The nanobody covered a patch on an AMP-binding enzyme from Erwinia amylovora, made up of one face of a helix, the edge of a neighboring strand and several surrounding loops. All structures here are computed models, and every gain or loss in binding is a prediction, with no measurement behind it.

Target sequence: RNDDQVKIRGFRIEPGEIAACLGEHPEVREAAVIARTQHGEPQLLAYVVTQQPLEDLASVLRTFLADRLPAYMIPAAYIALAQLPLTANGKLDRRALPEPDDSAFARSAFEA

Starting nanobody: QVQLQESGGGLVQAGGSLRLSCAASGTIDSISIMGWYRQAPGKERELVASISSRGRAYYADSVKGRFTISRDNAKNTVYLQMNSLKPEDTAVYYCAVILGRSGLTYRSKKYWGQGTQVTVSS

In silico complex, binder last:
Amino acid sequence: RNDDQVKIRGFRIEPGEIAACLGEHPEVREAAVIARTQHGEPQLLAYVVTQQPLEDLASVLRTFLADRLPAYMIPAAYIALAQLPLTANGKLDRRALPEPDDSAFARSAFEA
Amino acid sequence: QVQLQESGGGLVQAGGSLRLSCAASGTIDSISIMGWYRQAPGKERELVASISSRGRAYYADSVKGRFTISRDNAKNTVYLQMNSLKPEDTAVYYCAVILGRSGLTYRSKKYWGQGTQVTVSS
Repeated sequence: RNDDQVKIRGFRIEPGEIAACLGEHPEVREAAVIARTQHGEPQLLAYVVTQQPLEDLASVLRTFLADRLPAYMIPAAYIALAQLPLTANGKLDRRALPEPDDSAFARSAFEA
Repeated sequence: QVQLQESGGGLVQAGGSLRLSCAASGTIDSISIMGWYRQAPGKERELVASISSRGRAYYADSVKGRFTISRDNAKNTVYLQMNSLKPEDTAVYYCAVILGRSGLTYRSKKYWGQGTQVTVSS
């Protein structure tokens, strides 16, 4: 078992694969993807550093990923940061990552 | 710690073909995406095509059917075959590598090449 894999509803997911896909977006400088329990169930959360602030971040990035990844790999929430928090060893500092607020969750663009 | 070496740009007549190559050196994790972006004067840089280490390719609508991306994982090299070139394809083309992990971190890192000029004359 790889230490980087997570399970969500029976799917084995590599967060790095999602992070790499987010990096394809021209406005995304860095991305990190983690799994956290939100409201009693595990969900994928994406933390991104962008070149400039993006309006409707969650909708933009969810739509972007939908063309590239199967549905079970698409994060539920997207949080913009000025920089990703790192430990002294250069690892992602998961404890320093903020919890998502309601605006971080993508609304379905297809409702319109 | 990834360095990118692009080649294959140049001047070509409309309807012609070019093949771009980009070799990446340094440490590349198995989770990576290599891609080509372009930027014309006065325009924003745009994604042209990308390909994952597992072979999944993506193309911008403007190049579908004309451009083909491929990658050689053993050589860490990405290629862009550009056929049926049009004057509007004129741009600086940039190679990029996106790692899903970088060293000891579990975060993406994006590395850029210096760019290669593609000029399509009418």

Residues are numbered sequentially along each chain, without an antibody numbering scheme. At the start, the binder's Ile31, Ile33 and Ile98 lay along the target helix, from Gly16 to Glu24. CDR2 reached the target's Arg68, while CDR3 ran past the strand at Glu30 and Ala31. Each step made replacements in the binder and was compared with the reference, the best design up to that point.

## Step 1: Ile33Trp, Tyr106Trp and Ser108Asn

With Ile33Trp, Tyr106Trp and Ser108Asn, predicted affinity decreased sharply. Ile33 in CDR1 had rested on the target's Ala20, Cys21 and Glu24. In CDR3, Tyr106 had touched the target's Asp4, and Ser108 had hydrogen-bonded to the backbone of its Ala31. The variant could not be placed reliably, so its contacts are unknown. The bulky tryptophans may have crowded the interface, but no single replacement can be blamed.

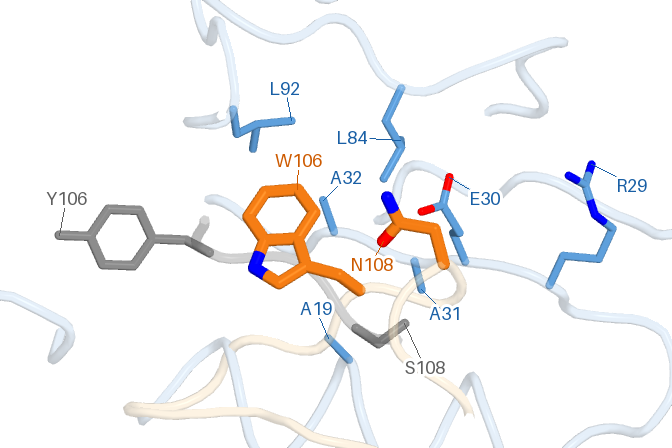
Tyr106Trp and Ser108Asn near the target's Ala19, Glu30 and Ala31, with the variant laid onto the earlier pose (old side chains gray, new ones orange, target blue). Here and below, any dashes link polar atoms that lie close in one sampled model; the text goes by what most predictions agree on, which may be fewer bonds.

## Step 2: Tyr58His, Ile98Gly and Ser108Asn

Combining Tyr58His, Ile98Gly and Ser108Asn was expected to give a far weaker binder. Again, no trustworthy binding arrangement emerged. Tyr58 in CDR2 had leaned on the target's Arg68, and Ile98 in CDR3 had covered its Ala20, Gly23 and Glu24. Glycine has no side chain to cover that helix surface, a plausible cost, though it was not tested alone.

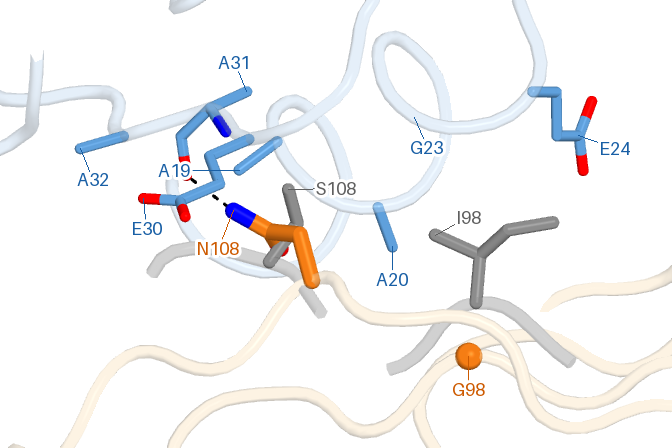
Ser108Asn and Ile98Gly beside the target's Ala19, Ala20, Gly23, Glu24 and Ala31.

## Step 3: Arg56Lys and Arg107Lys

Arg56Lys and Arg107Lys left predicted affinity about the same, and the reference stayed. Lys56 in CDR2 kept the hydrogen bond to the backbone of the target's Arg68. Lys107 in CDR3 lost the salt bridge to the target's Glu30, but still lay against Leu84 and Leu86 and added Ala32. Both amino acids offer a long carbon chain and a positive tip, which may explain the tolerance.

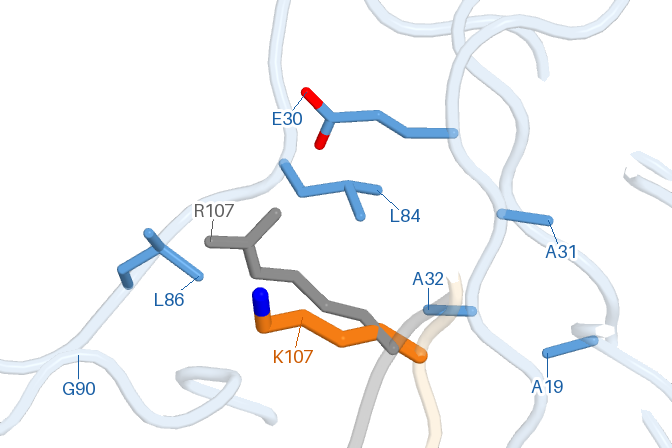
Arg107Lys among the target's Glu30, Ala32, Leu84 and Leu86.

## Step 4: Arg54Ile, Ile98Leu and Gly100Leu

The variant carrying Arg54Ile, Ile98Leu and Gly100Leu was predicted to bind more weakly. Leu98 covered the same helix residues as isoleucine had, and Leu100 in CDR3 settled on the target's Gly16. Arg54 in CDR2 had only grazed the target's Glu17, and isoleucine made no lasting contact. Removing a positive charge near that acidic residue may have hurt, as may the loss of packing between the binder's Ser108 and the target's Ala19.

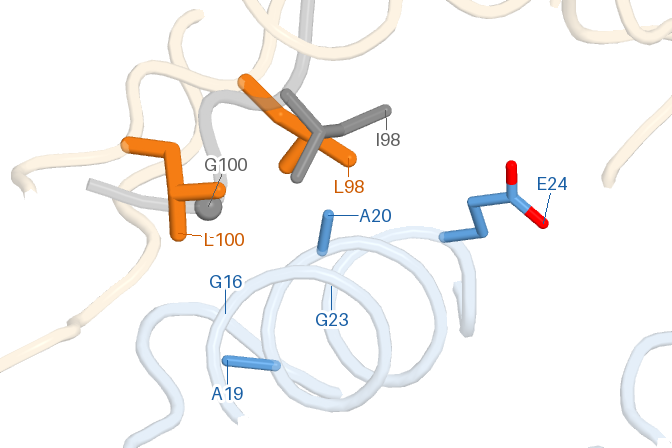
Ile98Leu and Gly100Leu along the target helix at Gly16, Ala20, Gly23 and Glu24.

## Step 5: Ser50Asn and Tyr58Trp

Predicted affinity decreased when Ser50Asn and Tyr58Trp were made in CDR2. Trp58 stayed on the target's Arg68 and added a hydrogen bond to the backbone of Asp67. However, Asn50 lost serine's hydrogen bond to the target's Glu24, and the binder shifted, breaking the bond from its framework Tyr37 to that residue's backbone. Gains elsewhere, including a salt bridge from the binder's Arg54 to the target's Glu14, apparently did not compensate.

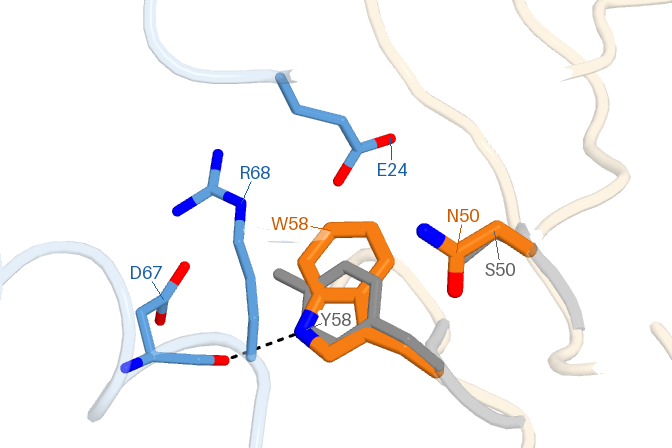
Tyr58Trp and Ser50Asn by the target's Glu24, Asp67 and Arg68, with the old binder laid onto the new pose.

## Step 6: Ile98Gly and Thr105Asp

Ile98Gly with Thr105Asp, both in CDR3, was expected to make a weaker binder. Gly98 no longer held the target helix. Thr105 had packed against the target's Lys91, but aspartate formed no salt bridge there and only brushed Leu92. The binder also moved. As in step 2, uncovering the helix may have contributed.

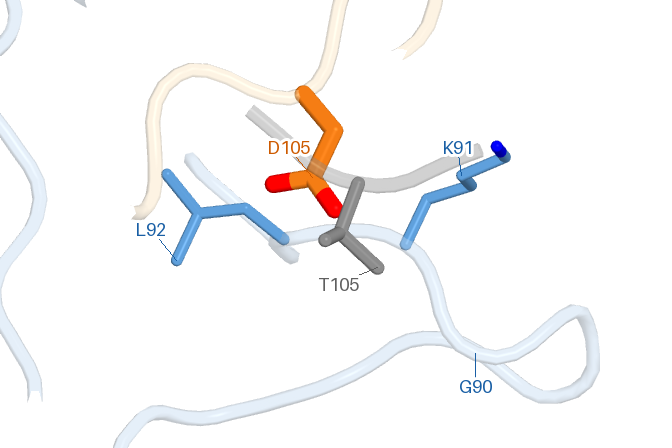
Thr105Asp near the target's Gly90, Lys91 and Leu92.

## Step 7: Arg56Pro and Gly100Ile

Arg56Pro and Gly100Ile increased predicted affinity, and both were carried into a new reference. Pro56 gave up the contacts with the target's Arg68. Where Gly100 had hardly reached the helix, isoleucine packed against the target's Gly16 and Ala20. Such small residues leave room for a branched hydrophobic side chain, so Ile100 is the likelier source of the gain. Leucine in step 4 had engaged Gly16 but not Ala20, although its accompanying replacements differed.

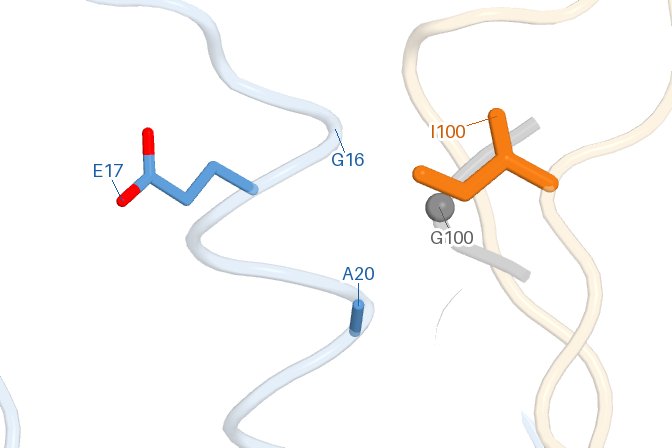
Gly100Ile facing the target's Gly16, Glu17 and Ala20.

## Step 8: Tyr58Leu, Leu104Arg and Ser108Gly

After Tyr58Leu, Leu104Arg and Ser108Gly, the nanobody was predicted to bind much more weakly. Leu58 still touched the target's Arg68. Position 104 in CDR3 left the target's Gly90 and Lys91 for Asp4. Gly108 kept the backbone pairing with the target's Ala31 but lost serine's packing and hydrogen bond at Ala19. Those losses, and glycine's extra flexibility, may have loosened the loop.

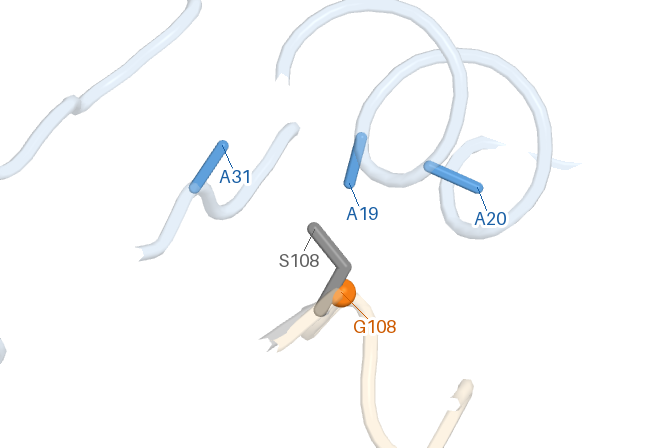
Ser108Gly next to the target's Ala19, Ala20 and Ala31.

## Step 9: Ser108Trp and Lys109Glu

A large decrease in predicted affinity followed Ser108Trp and Lys109Glu. Trp108 spread over the target's Ala19, Gly23 and Val28 through Glu30, but lost the backbone pairing with Ala31. Lys109 in CDR3 had rested on the target's Glu30, whereas glutamate stayed clear, perhaps repelled by the like charge. The binder shifted, and its Tyr37 left the target's Glu24 and Pro26.

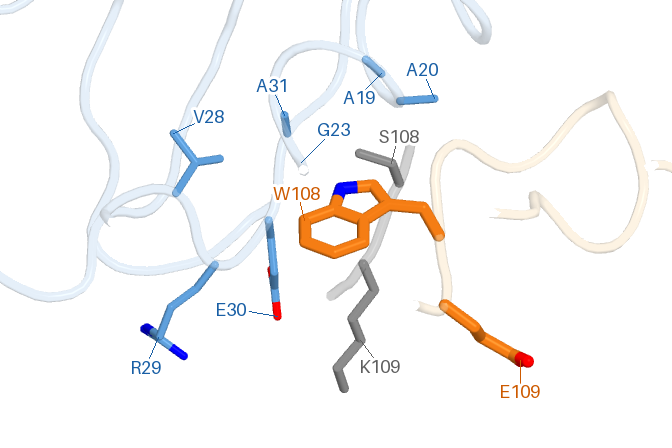
Ser108Trp and Lys109Glu by the target's Ala19, Gly23, Arg29, Glu30 and Ala31.

## Step 10: Ile33Leu, Arg107Tyr and Ser108Lys

Ile33Leu, Arg107Tyr and Ser108Lys together were expected to yield a much weaker binder. Leu33 remained on the helix, but CDR3 slipped. Tyr107 took over the contacts with the target's Ala19 and Ala31 from position 108, leaving Lys108 against Glu30. Arg107's hydrogen bond to the backbone of the target's Gly90 disappeared, as did the binder's Tyr37 contacts. The rearranged loop apparently did not repay those losses.

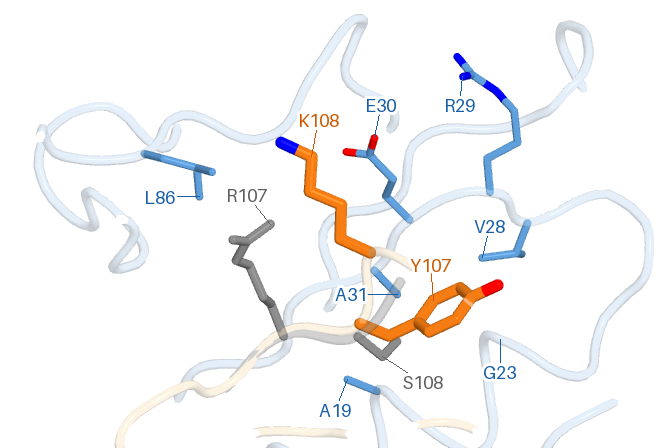
Arg107Tyr and Ser108Lys near the target's Ala19, Glu30, Ala31 and Leu86.

## Step 11: Ser50Gly and Tyr58His

Predicted affinity was essentially unchanged by Ser50Gly and Tyr58His, and neither was kept. Gly50 lost the hydrogen bond to the target's Glu24, while the smaller ring of His58 still lay on its Arg68. That bond therefore seemed dispensable here, suggesting that its loss alone did not explain step 5.

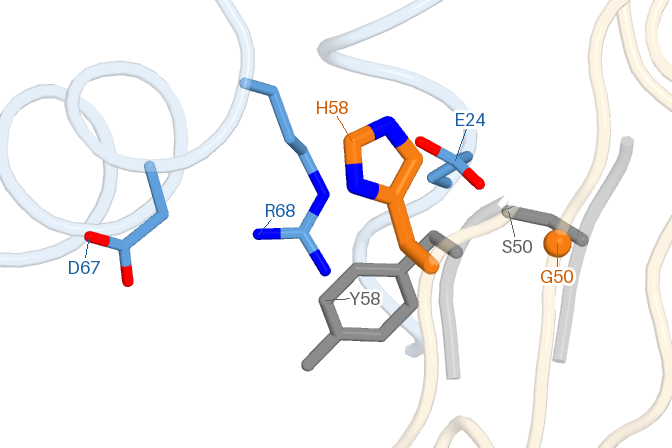
Tyr58His and Ser50Gly with the target's Glu24, Asp67 and Arg68.

## Step 12: Ile100Lys and Lys110Asp

Ile100Lys and Lys110Asp produced a variant predicted to bind far more weakly. Lys110 in CDR3 had hydrogen-bonded to the backbone of the target's Gly23, His25 and Val28, and paired its own backbone with Arg29. Carbonyl oxygens at the end of a helix suit a positive group, and a short, negative aspartate is a poor substitute. Neither Asp110 nor Lys100 kept a stable contact, and the binder moved.

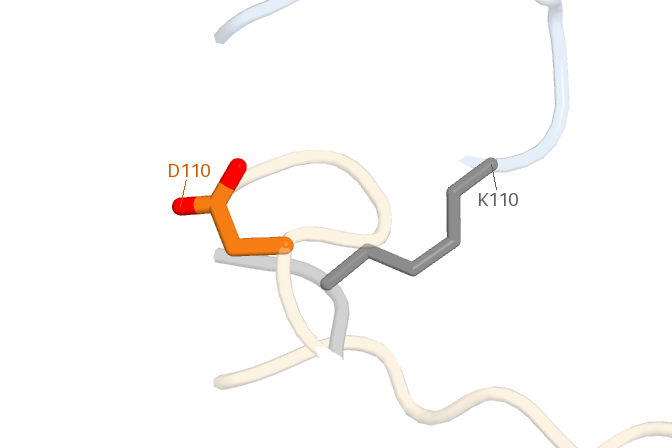
Lys110Asp, with the old binder laid onto the new pose and no target residue near enough to draw.

## Step 13: Ile100Thr and Lys110Gly

With Ile100Thr and Lys110Gly, predicted affinity decreased steeply, and modelling found no dependable placement. Threonine offers less hydrophobic surface to the target's Gly16 and Ala20, and glycine cannot replace lysine's side-chain hydrogen bonds. Since both positions changed together here and in step 12, their shares cannot be separated.

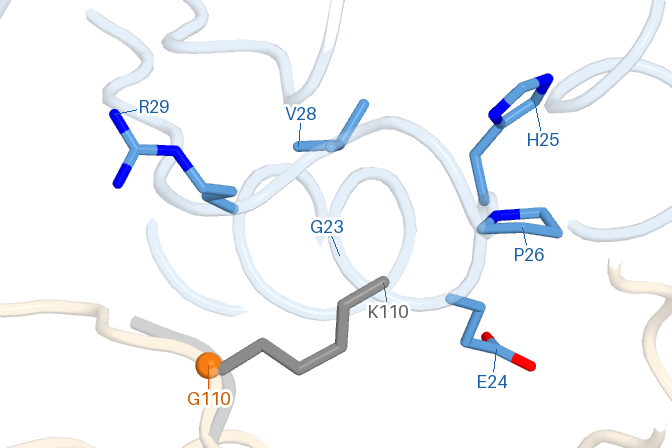
Lys110Gly near the target's Gly23, His25, Val28 and Arg29, with the variant laid onto the earlier pose.

## Step 14: Ser52Thr, Pro56Arg and Gly103Asp

The design with Ser52Thr, Pro56Arg and Gly103Asp was expected to be a stronger binder and became the reference. Position 52 in CDR2 had no persistent contact before or after. The restored Arg56 only skimmed the target's Arg68, and Asp103 in CDR3, like the glycine before it, was at the fringe of the target's Lys91. Attraction to that lysine is conceivable, but the contacts do not explain the gain.

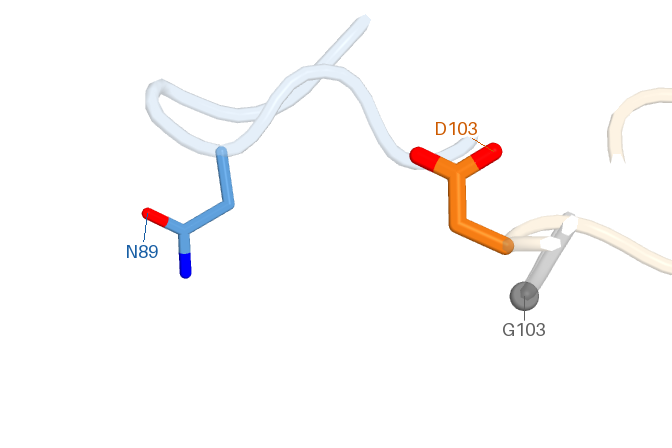
Gly103Asp beside the target's Asn89.

## Step 15: Ser108Ile and Lys110Pro

Ser108Ile and Lys110Pro were predicted to make the nanobody bind much more weakly. Ile108 exchanged backbone pairing with the target's Ala31 for pairing with Arg29. Pro110, which has neither a backbone NH nor a charged tip, lost all of lysine's hydrogen bonds. The binder shifted, its Tyr37 let go, and its Thr52 and Arg56 engaged the target's Glu17, apparently without offsetting the losses.

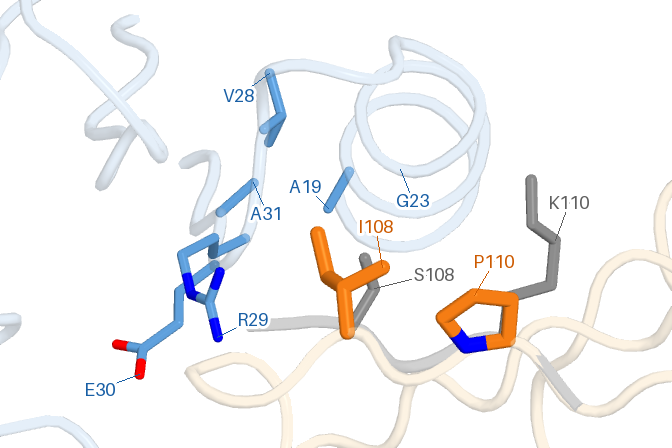
Ser108Ile and Lys110Pro by the target's Gly23, Val28, Arg29 and Ala31, with the old binder laid onto the new pose.

## Step 16: Ser53Arg, Ser108Asn and Lys110Arg

Predicted affinity increased with Ser53Arg, Ser108Asn and Lys110Arg, and all three were kept. Position 53 in CDR2 remained out of steady contact. Asn108 paired with the backbone of the target's Arg29 instead of Ala31, and Arg110 retained a hydrogen bond to the backbone of Gly23. The binder shifted, giving up its Tyr37 contacts, while its Thr52 bonded to the target's Glu17 and its Arg54 formed a salt bridge with Glu14.

This resembled the shift in step 15, so keeping a positive side chain at 110 may have made the difference. Asn108 had also appeared in steps 1 and 2, so its effect probably depended on the surrounding sequence.

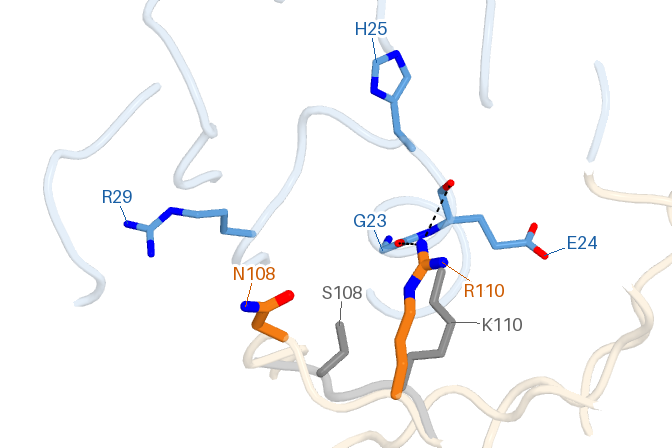
Lys110Arg and Ser108Asn near the target's Gly23, His25 and Arg29, with the old binder laid onto the new pose.

## The resulting design

The step 16 design was the best overall, with a confidently modelled interface, and was predicted to bind far more tightly than the start. It carried Ser52Thr, Ser53Arg, Gly100Ile, Gly103Asp, Ser108Asn and Lys110Arg.

Final sequence: QVQLQESGGGLVQAGGSLRLSCAASGTIDSISIMGWYRQAPGKERELVASITRRGRAYYADSVKGRFTISRDNAKNTVYLQMNSLKPEDTAVYYCAVILIRSDLTYRNKRYWGQGTQVTVSS

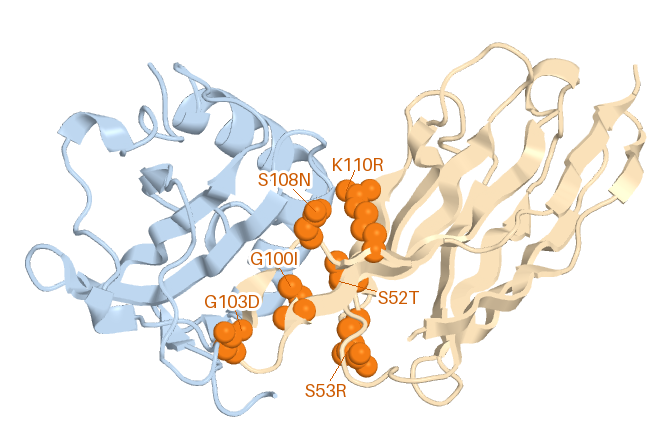
The final complex, with the target pale blue, the binder pale orange and side chains that differ from the start as orange spheres.

## What this target wants

The predictions favored hydrophobic cover on the target helix from Gly16 to Glu24, supplied by isoleucines at binder positions 33, 98 and 100. The target's acidic Glu14 and Glu17 suited the binder's Arg54 and Arg56, with Thr52 adding a hydrogen bond, while a ring at binder position 58 lay against the target's Arg68.

In CDR3, the final model paired the backbones of Tyr106 and Asn108 with the target's Ala31 and Arg29. The binder's Asp103, Thr105 and Arg107 held the target loops from Leu84 to Leu92. Every reference had a long, positive side chain at binder position 110, bonded to the backbone at the end of the helix.

Although replacements were never tested singly, the predictions argued against glycine at binder position 98, polar residues at 100, and losing the positive charge at 110. At 108, only serine and, in one setting, asparagine appeared in favored designs, whereas variants with glycine, tryptophan, lysine or isoleucine there were all expected to be much weaker binders.